Reshaping a minibinder for a DUF4176 protein

The starting design is a helical minibinder of 91 residues. Its second and third helices lie against a helix near the end of the target, a DUF4176 domain-containing protein from Bacillota.

Target: MLEGLLPVGSVVRLRGGEKLVMIAGFYQATKIPDSPVFDYAGLPYPVGYLDADQMLLFDQGQIEEVFFTGFLNDEGKEFMARIEKLADEVKNG

Starting binder: SSFFESFFDSDKHFFIFGFLLIVVYEVPELSDEEESFFVEYLRKLVKAKSDEERVEILREMIEDVKKNEDFSEDFKDTIIEVASFMIRKLQ

The two are predicted to dock like this:
């Protein structure tokens, strides 16, 4: 769909899953030492937030289908472009 | 400030990339020098193996940002505020 990150509020289905997930955050990791940094944190759709332990962490490549692209104005586009650039620089240093 | 504090009010894990998200949100433009400073410290934080080490890195970051006369007040204030908050959460 997009070459960059999907905005918060986007609703997707992950490979191997049947349930929908709403994107709610970016660049999160588990408490496990040396945990990878995942592109997204998602919430089960339509339930929404329950607690942090119920969030799904996943990467862009795990998205099988996009059902809805969230609201994205100029502020959101700029924010997302900036976080993508900086996060890439942090990861590849 | 209240929104910022709520974002870091989790007891589940250290939010290095939360630091990245907050600074990008609060400081609309970063100079090349500010960006390099920020990325270098975030890389150190990502590589750290303990909370004690993270606290040491954050304290050094605060000292270094205060010394730089070329950084904007908005950038310096944001770095100091977020780094100080993270130190408190780690202790």
């Amino acid at each position: 769909m997009l070459e960059g990150l999907l905005p918060v509020g986007s609703v997707v289905r992950l490979r191997g899953g049947e349930k929908l997930v709403m994107i709610a955050g970016f660049y999160q990791a588990t408490k496990i030492p040396d945990s990878p940094v995942f592109d997204y944190a998602g919430l089960p759709y339509p339930v929404g937030y329950l607690d942090a332990d119920q969030m799904l962490l996943f990467d862009q490549g795990q998205i099988e289908e996009v059902f809805f692209t969230g609201f994205l104005n100029d502020e959101g586009k700029e924010f997302m472009a900036r976080i993508e650039k900086l996060a890439d620089e942090v990861k590849n240093g | 400030s209240s929104f910022f504090e709520s974002f870091f009010d989790s007891d589940k894990h250290f939010f290095i990339f939360g630091f990245l998200l907050i600074v990008v949100y609060e400081v609309p433009e970063l100079s090349d020098e500010e960006e390099s400073f920020f990325v270098e410290y975030l890389r150190k934080l990502v590589k750290a193996k303990s909370d004690e080490e993270r606290v040491e890195i954050l304290r050094e970051m605060i000292e270094d940002v205060k010394k730089n006369e070329d950084f904007s007040e908005d950038f310096k204030d944001t770095i100091i505020e977020v780094a100080s908050f993270m130190i408190r959460k780690l202790q």

The binder's Phe17, Leu20, Leu21 and Val24 cover a hydrophobic strip that includes target Phe79, Ile83, Leu86 and Ala87. Its Val39, Leu42 and Arg43 gather around target Val90, while Asp11 reaches a target loop at Lys31. Every structure here, and every verdict on binding, comes from computation rather than measurement.

What does leucine 21 to isoleucine do? The binder's leucine rests against target Phe79 and Ile83.

Prediction: no real change. Isoleucine meets the same partners, so either shape seems to fit. The starting design stays.

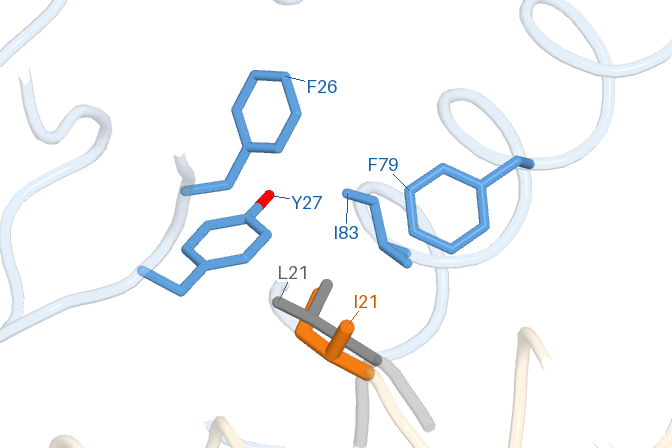
Leucine 21 to isoleucine near target Phe79 and Ile83, with the old side chain gray, the new one orange and target residues blue. Throughout, dashed lines are the polar contacts of just the one model drawn; the description keeps to bonds found in a majority of the models.

How about leucine 30 to methionine? This binder loop residue only grazes target Arg82 and Leu86.

Prediction: binding holds level. Methionine is just as peripheral, and it is not kept.

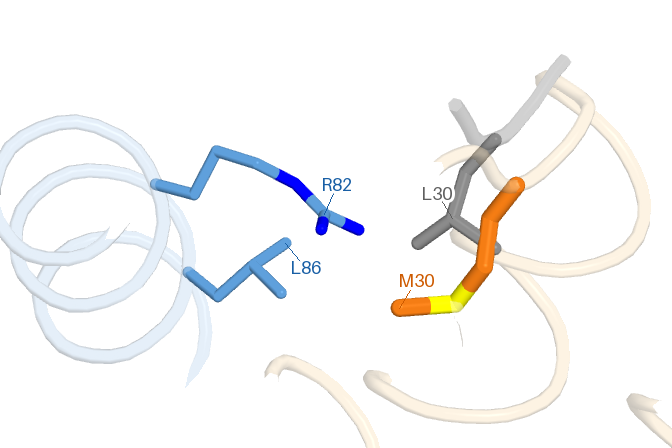
Leucine 30 to methionine beside target Arg82 and Leu86.

What if that mutation joins lysine 12 to arginine, histidine 13 to proline and aspartate 32 to glutamate? The binder's Lys12 and His13 skim the target, and Asp32 makes no lasting contact.

Prediction: much the same again. Pro13 settles against target Ala29, Thr30 and Lys31, but the set brings no net benefit and is dropped.

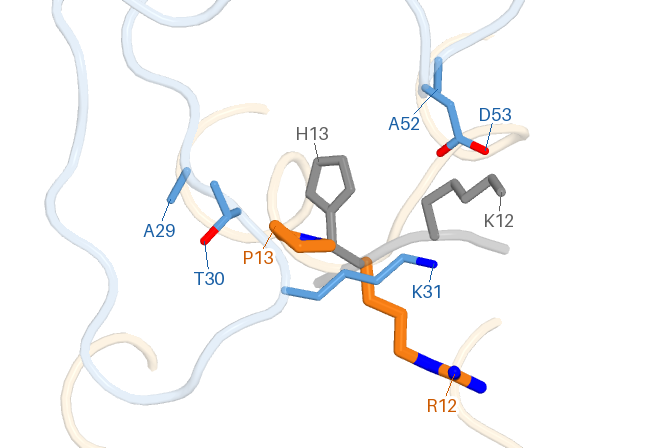
Histidine 13 to proline and lysine 12 to arginine near target Ala29, Thr30, Lys31 and Asp53.

What comes of leucine 20 to valine, tyrosine 25 to phenylalanine, glutamate 29 to lysine and leucine 30 to glutamine? The binder's Leu20 touches target Ile83, Leu86 and Ala87, and Tyr25 touches target Phe79. The other two are marginal.

Prediction: a loss, with no reliable placement of the binder. Valine may be too short for the strip, though any of the four could be responsible.

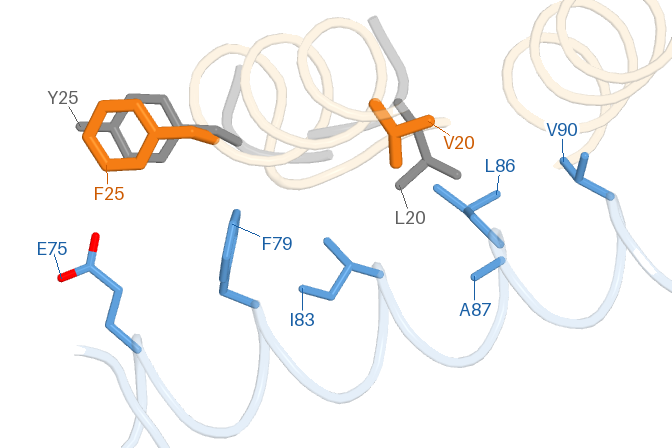
Leucine 20 to valine and tyrosine 25 to phenylalanine near target Phe79, Ile83, Leu86 and Ala87.

How do aspartate 11 to asparagine, phenylalanine 14 to glycine and valine 46 to leucine fare? The binder's Asp11 has a backbone hydrogen bond to target Lys31, Phe14 has no stable partner, and Val46 brushes target Val90.

Prediction: a gain, and this becomes the best design so far. Asn11 hydrogen-bonds to the backbone of target Thr30, Ile32 and Ser35, and binder His13 also bonds to that serine's backbone. Leu46 sits against target Val90. An amide suits an exposed backbone because it both donates and accepts hydrogen bonds, but the three mutations share the credit.

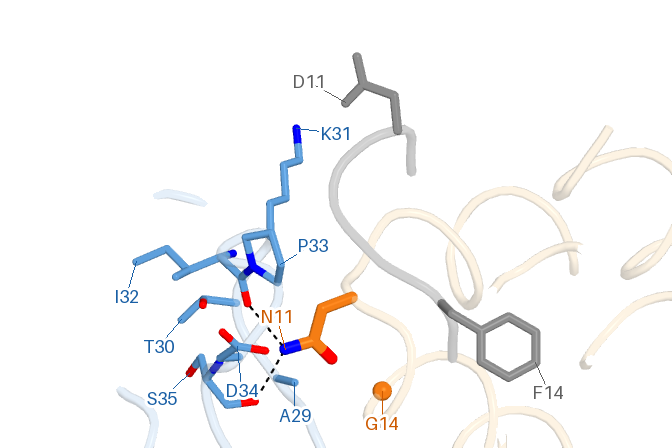
Aspartate 11 to asparagine and phenylalanine 14 to glycine along target Ala29 to Ser35, with the old binder overlaid on the new pose.

Building on that, what about leucine 30 to phenylalanine, glutamate 35 to tyrosine and valine 39 to methionine? The binder's Leu30 now leans on target Arg82, Glu35 forms a salt bridge with target Lys85, and Val39 meets target Glu89 and Val90.

Prediction: a large loss. Tyr35 hydrogen-bonds to target Glu89, but the salt bridge is gone, and binder Arg43 lets go of target Glu89 and Val90. Lost charge pairing and added bulk may both contribute.

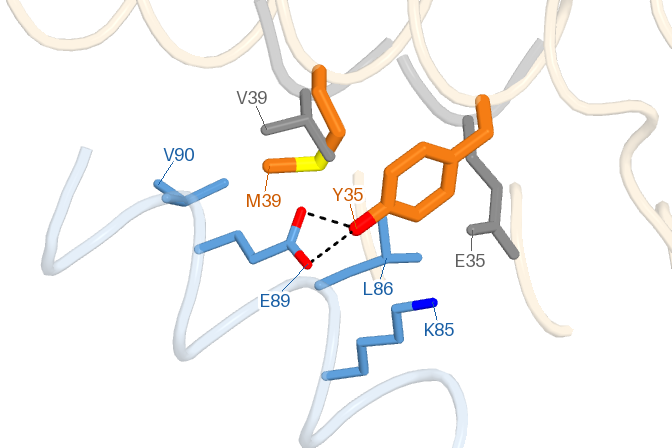
Glutamate 35 to tyrosine and valine 39 to methionine facing target Lys85, Leu86, Glu89 and Val90.

What follows from lysine 12 to alanine, leucine 21 to aspartate, leucine 30 to methionine and leucine 46 to lysine? The binder's Lys12 is peripheral, while the leucines contact target Ile83, Arg82 and Val90, respectively.

Prediction: the loss is steep. The binder shifts, and its bonds to target Ile32 and Ser35 break. Asp21 lies against target Phe79 and Lys46 against target Val37, and charges on such oily surfaces are probably costly.

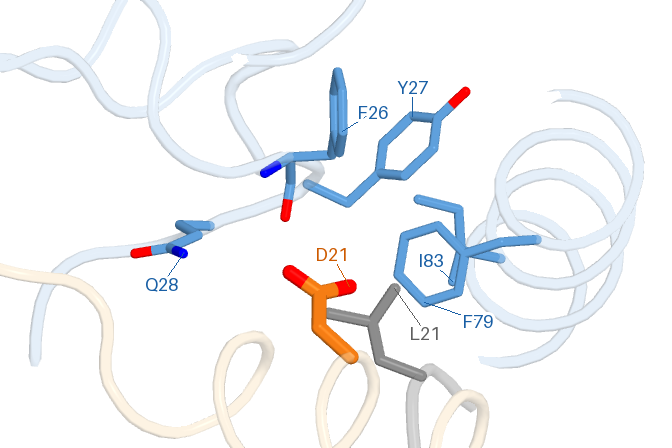
Leucine 21 to aspartate near target Tyr27, Phe79 and Ile83.

What does proline 28 to glutamate do alone? The backbone of this binder loop residue hydrogen-bonds to target Arg82.

Prediction: a loss. The bond survives, so the contacts offer no explanation. Proline's rigidity may help hold the loop in shape.

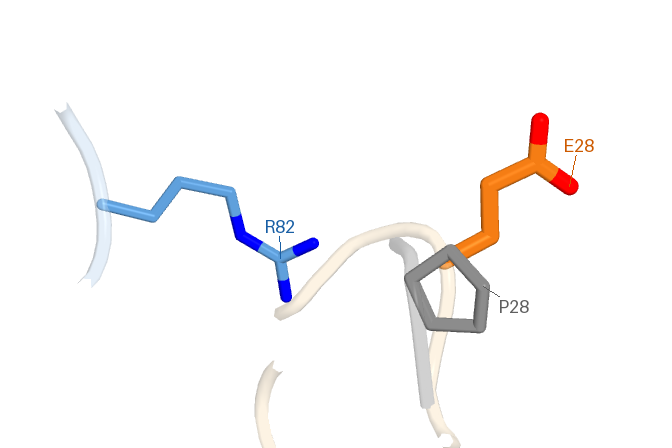
Proline 28 to glutamate beside target Arg82.

What happens with asparagine 11 to aspartate, glycine 14 to phenylalanine, tyrosine 25 to aspartate and aspartate 51 to tyrosine? The binder's Asn11 grips the target loop, Gly14 and Tyr25 make glancing contact, and Asp51 has no steady partner.

Prediction: a heavy loss. The pose moves, the hydrogen bonds from position 11 vanish, and Asp25 lands near the like charge of target Glu75. New contacts from Phe14 and Tyr51 to target Lys31 apparently cannot compensate.

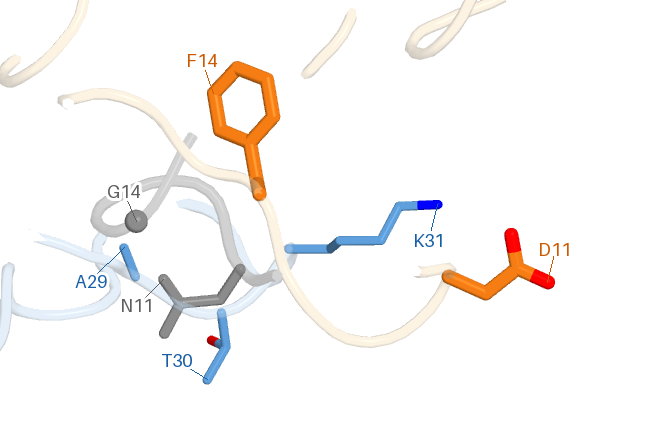
Asparagine 11 to aspartate and glycine 14 to phenylalanine by target Ala29, Thr30 and Lys31, with the old binder overlaid on the new pose.

And lysine 12 to arginine, proline 28 to asparagine, glutamate 29 to lysine and arginine 43 to phenylalanine? Besides the Pro28 bond, the main contacts here belong to binder Arg43, which hydrogen-bonds to the backbone of target Glu89 and lies along target Val90 and Gly93.

Prediction: a large loss, leaving the binder's position uncertain. A phenyl ring cannot supply arginine's hydrogen bond, and removing the proline may add to the cost.

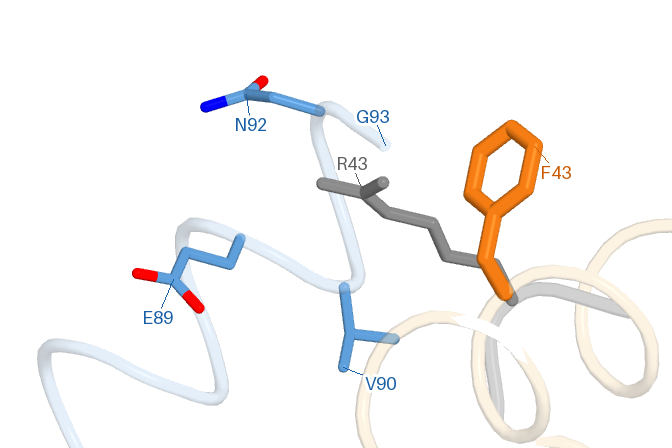
Arginine 43 to phenylalanine near target Glu89, Val90 and Gly93.

Where do leucine 20 to serine, valine 24 to alanine, leucine 30 to histidine and lysine 47 to arginine lead? The binder's Leu20 and Val24 cover the strip from target Phe79 to Ala87, Leu30 meets target Arg82, and Lys47 skims target Gly93.

Prediction: to a severe loss and no trustworthy pose. Shrinking two central side chains probably leaves the strip poorly covered.

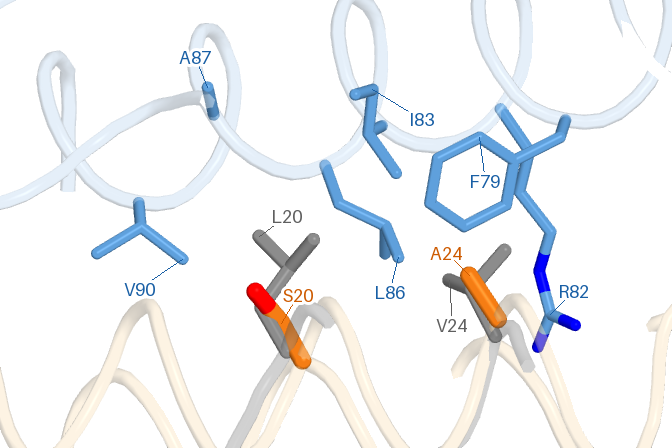
Valine 24 to alanine and leucine 20 to serine over target Phe79, Ile83, Leu86 and Ala87.

What of asparagine 11 to histidine, glutamate 29 to tryptophan and valine 39 to threonine? The binder's Asn11 bonds to the target loop, Glu29 grazes target Arg82, and Val39 touches target Glu89 and Val90.

Prediction: a loss. His11 rests on target Lys31 without asparagine's hydrogen bonds, a plausible cause. Thr39 also keeps only target Val90, and Trp29 stays marginal.

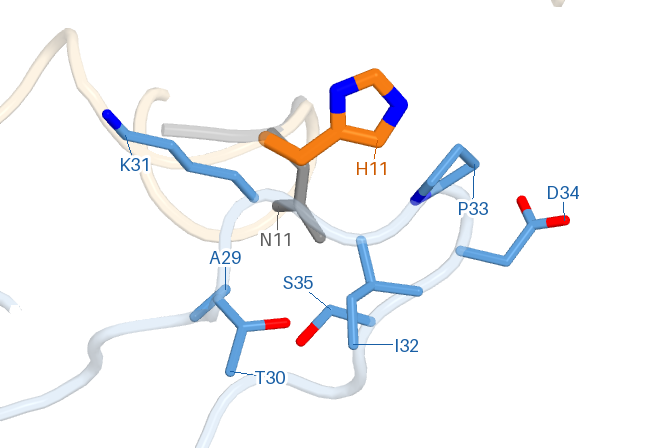
Asparagine 11 to histidine along target Ala29 to Ser35.

How does the binder take phenylalanine 17 to methionine, proline 28 to glutamine, glutamate 35 to leucine and phenylalanine 38 to aspartate? Its Phe17 nestles among target Tyr27, Val37, Ala87 and Lys91. Pro28 and Glu35 hold target Arg82 and Lys85, while Phe38 has no lasting target contact.

Prediction: the loss is large, and no dependable complex emerges. The ring, the proline and the salt bridge go together, so their costs cannot be separated.

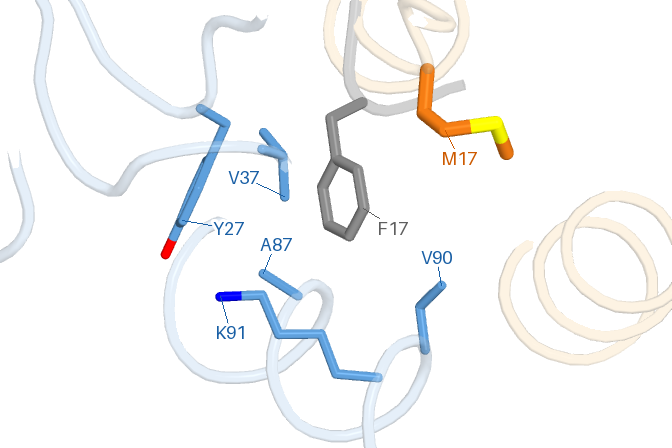
Phenylalanine 17 to methionine among target Tyr27, Val37, Ala87 and Lys91, with the variant overlaid on the earlier pose.

What about serine 10 to leucine, histidine 13 to lysine, valine 24 to aspartate and glutamate 35 to leucine? The binder's Ser10 skims the target loop, His13 bonds to target Ser35, Val24 contacts target Phe79, Arg82 and Ile83, and Glu35 pairs with target Lys85.

Prediction: a major loss, without a credible docking position. Likely contributors are a charge on the hydrophobic strip and the missing salt bridge.

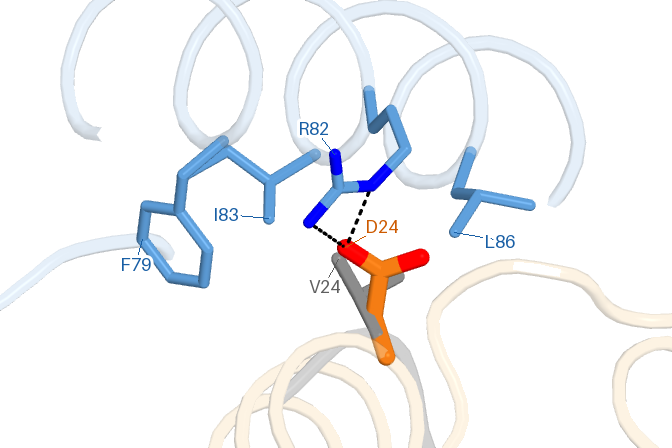
Valine 24 to aspartate near target Phe79, Arg82, Ile83 and Leu86.

What results from serine 10 to glycine, leucine 21 to isoleucine, glutamate 29 to lysine and leucine 30 to methionine? The binder's Ser10 and Glu29 are at the fringe, Leu21 touches target Ile83, and Leu30 touches target Arg82.

Prediction: a gain, and all four are carried forward. Ile21 reaches both target Phe79 and Ile83. Binder Glu35 picks up a salt bridge to target Arg82, which loses its backbone bonds with binder Val24 and Val27. The mutations at 21 and 30 were each neutral in the starting design, so the benefit may depend on context or on the other two.

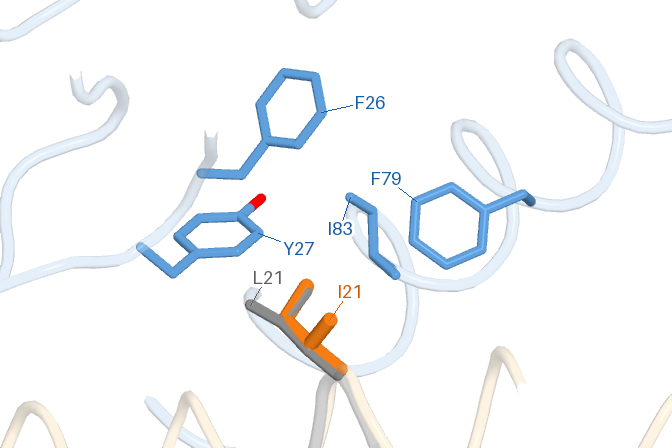
Leucine 21 to isoleucine near target Tyr27, Phe79 and Ile83.

On this new background, what does aspartate 9 to lysine do? The binder's aspartate makes only passing contact with target Lys31.

Prediction: a gain, making this the best design so far. Lys9 merely brushes target Ala29 and Ala52, which explains little. A positive charge may suit the neighborhood of target Asp53.

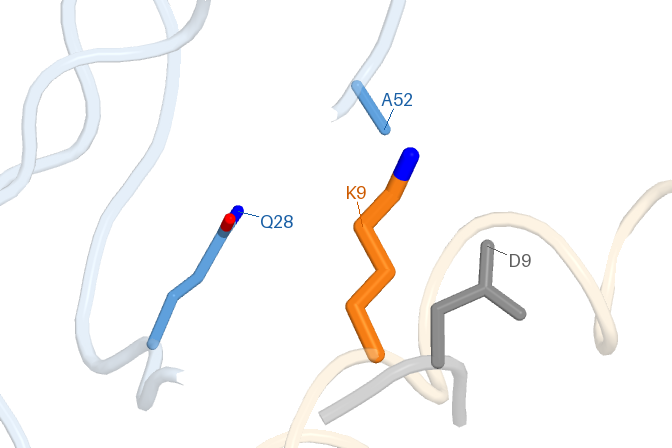
Aspartate 9 to lysine near target Gln28 and Ala52.

And phenylalanine 17 to lysine? The binder's ring still sits among target Tyr27, Val37, Ala87 and Lys91.

Prediction: a large loss from this mutation alone, with no convincing pose. The largely nonpolar pocket seems to want a broad ring that lysine cannot imitate.

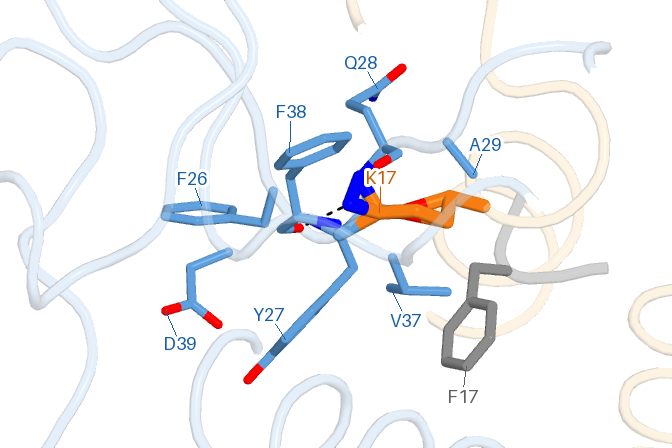
Phenylalanine 17 to lysine near target Tyr27, Ala29 and Val37.

The best design overall is the variant that introduced Lys9. It also carries Gly10, Asn11, Gly14, Ile21, Lys29, Met30 and Leu46, and it shows a large predicted gain over the start, with a confidently modelled interface.

Final binder: SSFFESFFKGNKHGFIFGFLIIVVYEVPKMSDEEESFFVEYLRKLLKAKSDEERVEILREMIEDVKKNEDFSEDFKDTIIEVASFMIRKLQ

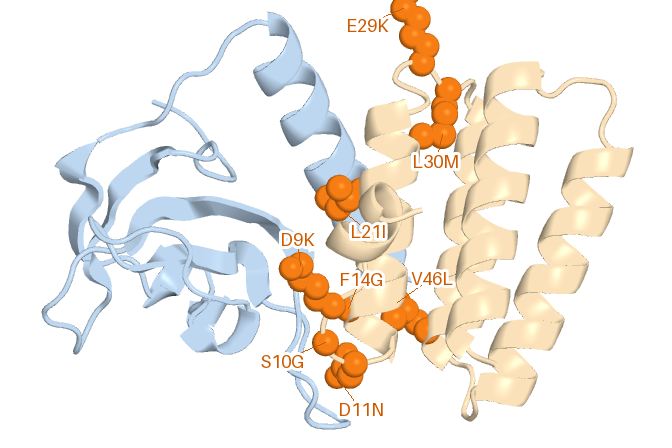
The final complex, with the target pale blue, the binder pale orange and side chains that differ from the start as orange spheres.

For this target, the predictions favor a hydrophobic center. That means phenylalanine at binder position 17, leucine at 20, leucine or isoleucine at 21 and valine at 24, with Val39, Leu42 and Leu46 around target Val90. At the edges they favor binder Asn11 against the target loop's backbone, Glu35 opposite target Lys85 and Arg43 at the end of the target helix, along with proline at 28 and lysine at 9. They disfavor charged or smaller side chains in the center, and replacements that give up the edge hydrogen bonds or salt bridge. The evidence is most direct for positions 9, 17 and 28 and for the isoleucine swap at 21, each tried alone. The rest is inferred from contacts and grouped mutations.